# Changes to a nanobody against a bacterial thioesterase-like protein

The target is a bacterial fluoroacetyl-CoA-specific thioesterase-like domain-containing protein.

Target sequence: MREITIGTAHTSTLKVGEGDTAVALGSGDLRVLGTPAMAALMENAALSAIAPLLDETESSVGISLNITHDRATGIGDSVSATAVVTAVEGRRIDFEISASDSSGTRIGGGTHARFVVNVEKFMSKIEK

Starting nanobody, numbered sequentially along the chain: EVQLVESGGGLVQAGGSLRLSCVASGINVRDNDMAWYRQPPGNERDWVATIYLFIIDYADSVKGRFTVSRDNAKNTLYLQMNSLEPEDTATYYCWDEDNKIWGQGTLVTVSS

The predicted pose of the binder on its target:
Amino acid sequence: MREITIGTAHTSTLKVGEGDTAVALGSGDLRVLGTPAMAALMENAALSAIAPLLDETESSVGISLNITHDRATGIGDSVSATAVVTAVEGRRIDFEISASDSSGTRIGGGTHARFVVNVEKFMSKIEK
Amino acid sequence: EVQLVESGGGLVQAGGSLRLSCVASGINVRDNDMAWYRQPPGNERDWVATIYLFIIDYADSVKGRFTVSRDNAKNTLYLQMNSLEPEDTATYYCWDEDNKIWGQGTLVTVSS
Repeated sequence: MREITIGTAHTSTLKVGEGDTAVALGSGDLRVLGTPAMAALMENAALSAIAPLLDETESSVGISLNITHDRATGIGDSVSATAVVTAVEGRRIDFEISASDSSGTRIGGGTHARFVVNVEKFMSKIEK
Repeated sequence: EVQLVESGGGLVQAGGSLRLSCVASGINVRDNDMAWYRQPPGNERDWVATIYLFIIDYADSVKGRFTVSRDNAKNTLYLQMNSLEPEDTATYYCWDEDNKIWGQGTLVTVSS
């Protein structure tokens, strides 16, 4: 992997659709943005922040996700998630993550950690 | 320079327990593909356990009795061996798959 500096960041955006709702994901009964969908967008932001710095044989895997979901968001609104690298220790990369709606209001946030792995080796341990 | 140093071997009665340690230098046990092997007297080295990130696997003969773990702050790999049997008598080796490095080994003798 190439050097990953503290402050490396990415923002990913999602327009909330039917498939992103709590009811569609099985995490609740209401047609609002599901916590798993917000979490996936935050993780995608972290993945996307460092993906250009990885070799073609490498990827990153999530090892922790600690968040709060602080506001509900309806279908048709846009959500942006931002991930910022806060620490690098060997192959472990720590992030601060947050999400906001289209008005800029924070809807959630927390921390995330990823590990950079060699894809072939990692998959070989799983596929047996 | 990568070095692996095992310790904790000894003589124990059947049904007893031991914890083996493997102190590493030149690598991080958190990051590397690490394993335990054992060599019974007069036999080949047999795989015992692997730990790589959050992937842990065991040989069928030791499942439920042995537990591999690590302490990242001490850069140390452990093998907790419970319910020991005479068939577990062997020299136990720590292995770093990424660098292809063996430790010196530590002898475990299980008496009946």

All structures and outcomes here were predicted by computation, and no binding was measured.

## Tyr52Gln

Tyr52Gln, in the nanobody's CDR2, was predicted to bind far worse than the starting design, the first incumbent. The tyrosine had rested against target Lys121, Phe122 and Lys125, whereas the mutant could not be placed reliably. Glutamine probably lacked the broad face needed to cover a phenyl ring and the lysines' hydrocarbon stems.

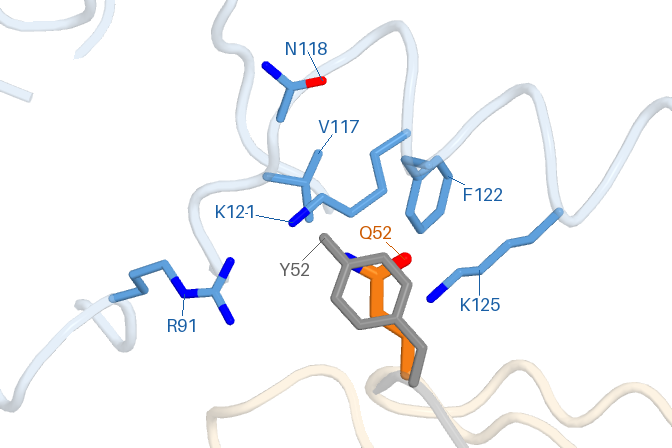
Tyr52Gln near target Lys121, Phe122 and Lys125, with the old side chain gray, the new one orange and target residues blue. The close-ups each come from a single predicted structure, whose polar contacts are dashed; the discussion ignores those that don't recur across predictions.

## Leu53Gly

Predicted affinity was much lower with Leu53Gly. This CDR2 leucine had touched target Phe115 and Phe122, and no dependable complex emerged without it. Glycine removes the hydrophobic side chain and loosens the backbone, and either could have mattered.

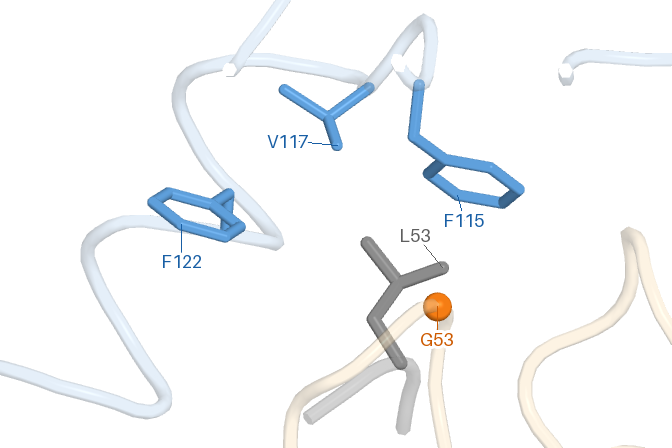
Leu53Gly beside target Phe115, Val117 and Phe122.

## Arg30Glu

Arg30Glu, in CDR1, was expected to hurt. The arginine had formed a salt bridge with target Glu89, hydrogen-bonded to its backbone, and leaned on both Glu89 and Phe115. The mutant's placement was uncertain, but putting an acid near Glu89 plausibly turned attraction into repulsion.

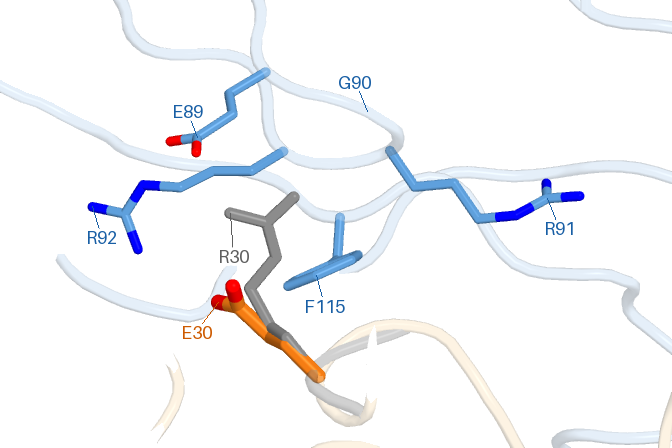
Arg30Glu laid onto the incumbent's pose, near target Glu89, Arg92 and Phe115.

## Tyr52Leu

The Tyr52Leu mutant was predicted to bind much worse. No trustworthy arrangement replaced the tyrosine's contacts with target Lys121, Phe122 and Lys125. Since leucine is nonpolar but shorter and not flat, hydrophobicity alone seemed insufficient here.

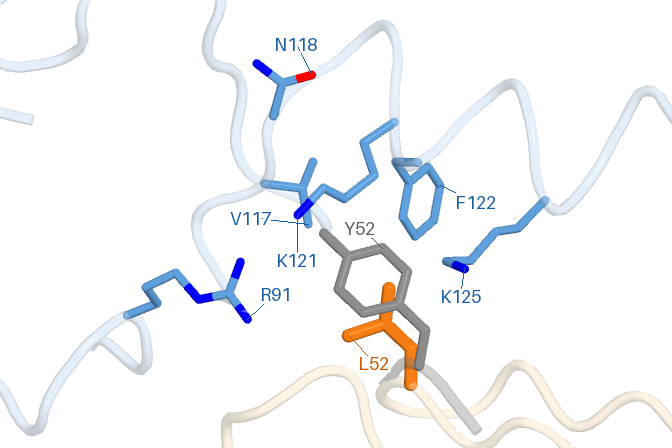
Tyr52Leu beside target Lys121, Phe122 and Lys125.

## Tyr52Asp

With Tyr52Asp, predicted affinity was far lower. An acid might seem a natural partner for target Lys121 and Lys125, yet the binding mode became unclear. The tyrosine's ring surface probably offered those lysines and Phe122 more than a small charged group could.

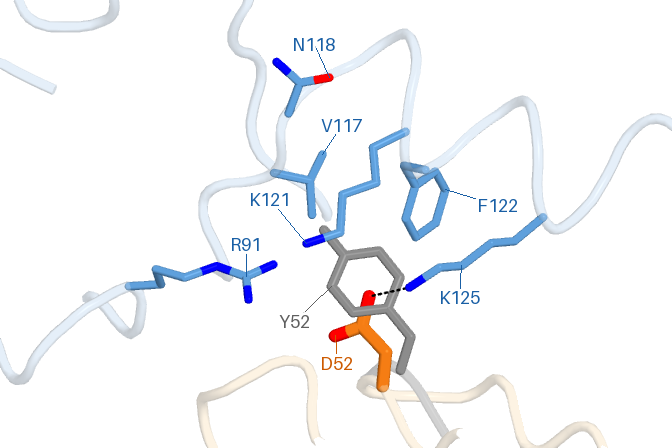
Tyr52Asp with target Lys121, Phe122 and Lys125.

## Thr50Ala

Thr50Ala, in CDR2, was expected to hurt badly. The threonine had only grazed target Lys125, so its contacts did not explain the large effect or the mutant's unreliable placement. It may have supported the loop's shape.

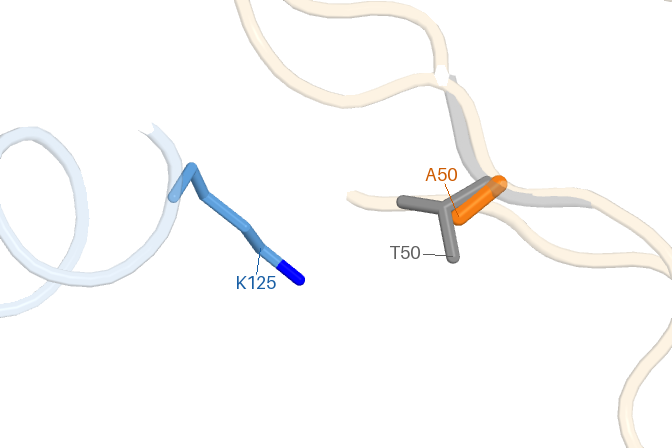
Thr50Ala laid onto the incumbent's pose, near target Lys125.

## Asp57His

Asp57His, also in CDR2, left predicted affinity about the same. The aspartate had just brushed target Lys128, while histidine lay against it and hydrogen-bonded to the backbones of Lys125 and Lys128. However, nanobody Phe54 lost contact with target Val61, possibly cancelling the gain. The change was not kept.

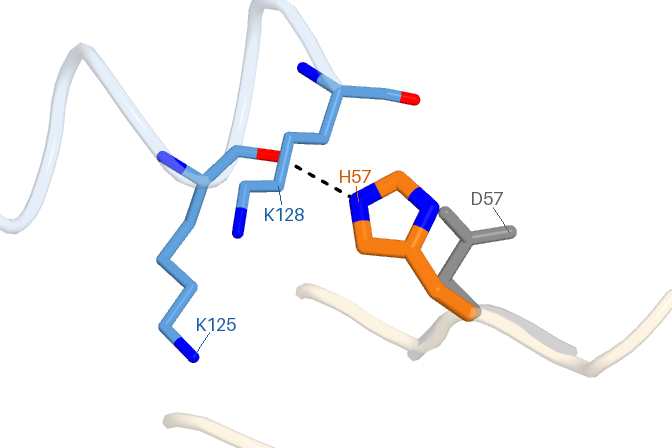
Asp57His beside target Lys125 and Lys128.

## Ile55Leu

The CDR2 mutant Ile55Leu was predicted to bind worse. Isoleucine had nestled against target Phe122, Lys125 and Ile126, but the leucine version had no well-defined position on the target. The two residues are isomers, which suggested that the location of the branch mattered.

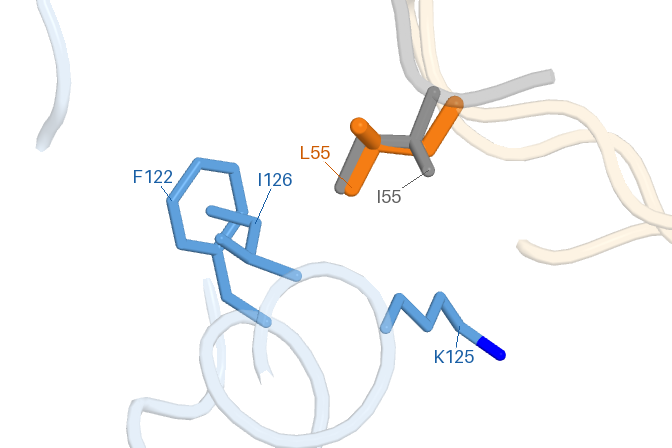
Ile55Leu among target Phe122, Lys125 and Ile126.

## Ile55Met

Predicted affinity was also lower for Ile55Met. Methionine still touched target Phe122 and Lys125 but missed Ile126, and neighbouring nanobody Phe54 lost target Val61. Isoleucine's compact shape, branched close to the backbone, may have seated this loop better than either replacement.

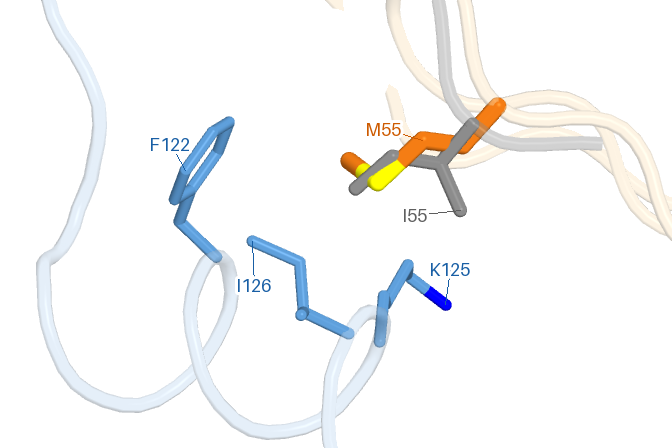
Ile55Met among target Phe122, Lys125 and Ile126.

## Leu53Trp

Leu53Trp was expected to hurt severely. Leucine had fitted against target Phe115 and Phe122, and tryptophan yielded no convincing complex. Taken with the glycine mutant, this suggested a space that needed filling but could not take a bulky double ring.

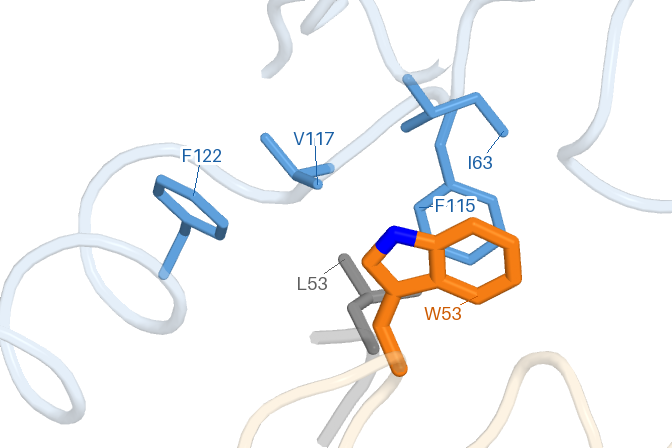
Leu53Trp near target Ile63, Phe115, Val117 and Phe122.

## Asp57Trp

The Asp57Trp mutant was predicted to bind worse. The light touch on target Lys128 gave way to an uncertain placement of the whole nanobody. Histidine had been tolerated, so tryptophan may have been too large or too hydrophobic for this spot.

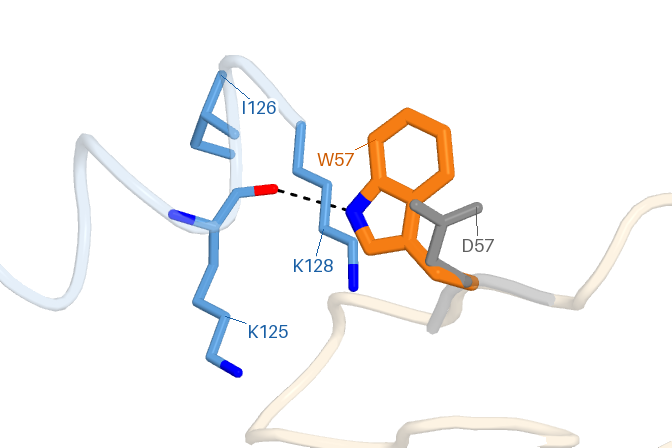
Asp57Trp near target Lys125, Ile126 and Lys128.

## Asp57Asn

Asp57Asn was predicted to bind better and became the incumbent. Where aspartate had only skimmed target Lys128, asparagine hydrogen-bonded to the backbone of Lys125. Its amide can donate to a carbonyl, which a charged aspartate cannot. Histidine had reached that backbone too, but asparagine's smaller size probably let nanobody Phe54 stay against target Val61.

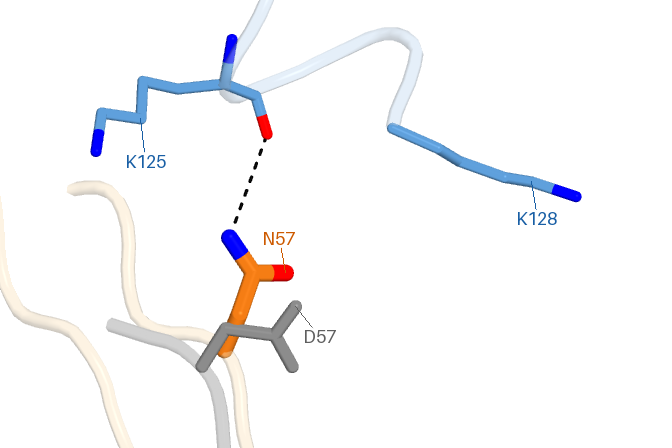
Asp57Asn beside target Lys125 and Lys128.

## Arg30Gln

Against the new incumbent, Arg30Gln lowered predicted affinity. Here the arginine had bridged to target Glu89 while lying against Arg92, despite the two arginines' like charges. Glutamine made only glancing contact with target Arg92 and Phe115. Losing the salt bridge and packing apparently outweighed any relief from repulsion.

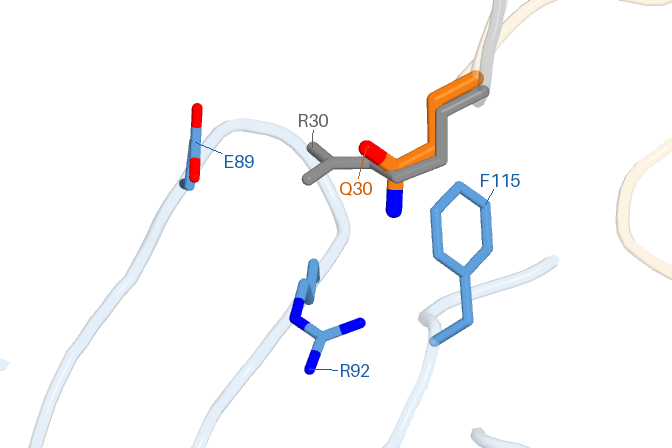
Arg30Gln near target Glu89, Arg92 and Phe115.

## Tyr52Ile

Tyr52Ile was predicted to bind far worse than the incumbent. The tyrosine had still been covering target Lys121, Phe122 and Lys125, and with isoleucine the nanobody found no reliable position. Like glutamine, leucine and aspartate, isoleucine lacks an aromatic ring, which was the likeliest common cause.

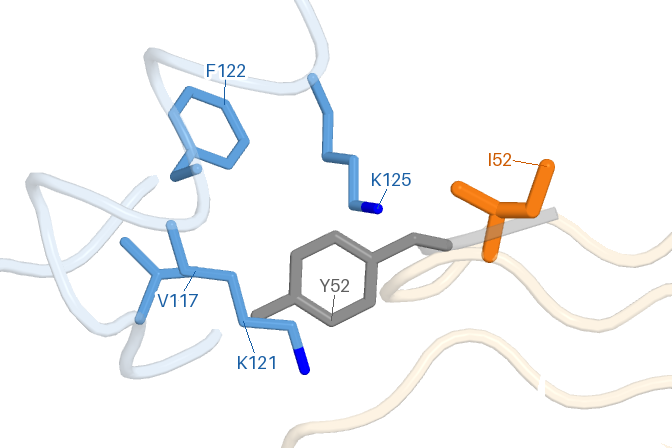
Tyr52Ile near target Val117, Lys121, Phe122 and Lys125.

## Arg30Glu with Asn57 in place

Arg30Glu was expected to hurt in this background too. Glutamate rested on target Phe115 but gave up the arginine's contacts with Glu89 and Arg92, and nanobody Asp31 lost its own contact with Phe115. The glutamate formed no salt bridge with target Arg92 that might have compensated.

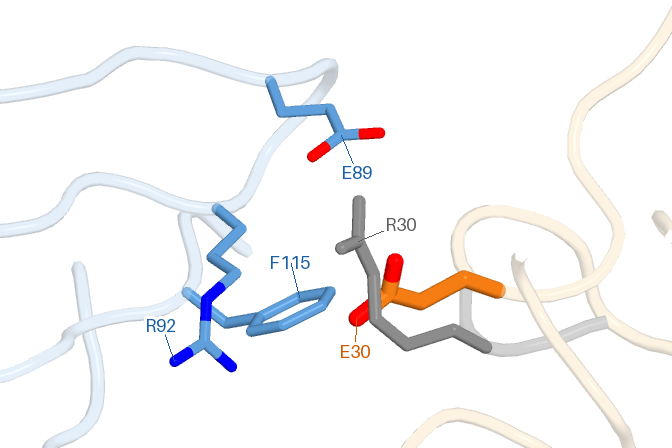
Arg30Glu near target Glu89, Arg92 and Phe115.

## Tyr52Trp

Predicted affinity was higher with Tyr52Trp, which joined Asp57Asn in the incumbent. Tryptophan kept the tyrosine's contacts with target Lys121, Phe122 and Lys125 and also reached Val117. The larger ring system probably preserved the flat face that suited the lysines and the phenyl ring while burying more nonpolar surface.

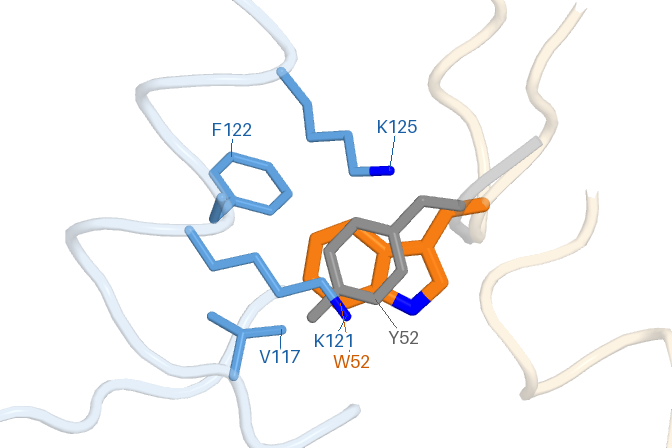
Tyr52Trp among target Val117, Lys121, Phe122 and Lys125.

## The resulting nanobody

The best design carried Tyr52Trp/Asp57Asn and was predicted to bind far better than the starting nanobody, although confidence in its modelled interface was only moderate.

Final sequence: EVQLVESGGGLVQAGGSLRLSCVASGINVRDNDMAWYRQPPGNERDWVATIWLFIINYADSVKGRFTVSRDNAKNTLYLQMNSLEPEDTATYYCWDEDNKIWGQGTLVTVSS

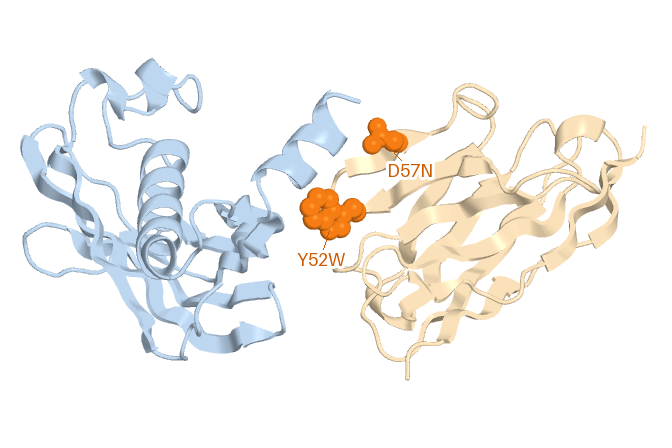
The whole final complex, with the target pale blue, the nanobody pale orange and the Tyr52Trp/Asp57Asn side chains as orange spheres.

## What this target wants from a binder

The predictions favored an interface carried mainly by CDR2, set against the target helix that runs through Lys121, Phe122, Lys125 and Ile126 and against the neighbouring strands. Nanobody position 52 needed a large aromatic side chain, with tryptophan ahead of tyrosine. Position 53 did best with a medium-sized hydrophobic residue, leucine, against target Phe115, and position 55 with isoleucine against target Phe122, Lys125 and Ile126. At position 57, a small neutral hydrogen-bond donor suited the backbone of target Lys125. Nanobody Phe54, never varied, lay against target Val61, Ile63 and Phe122.

Around that core, nanobody Asp33 formed salt bridges with target Lys121 and Lys125, as Asp98 in CDR3 did with Lys121, though neither was tested. Arginine was preferred at position 30, but its role was less certain: in the final complex it lay against target Arg92 without its earlier salt bridge, and nanobody Asn28 hydrogen-bonded to target Glu89.

The predictions argued against non-aromatic residues at nanobody position 52, glycine or tryptophan at 53, leucine or methionine at 55, tryptophan at 57, and glutamate or glutamine at 30. They also favored keeping nanobody Thr50, however little it touched the target.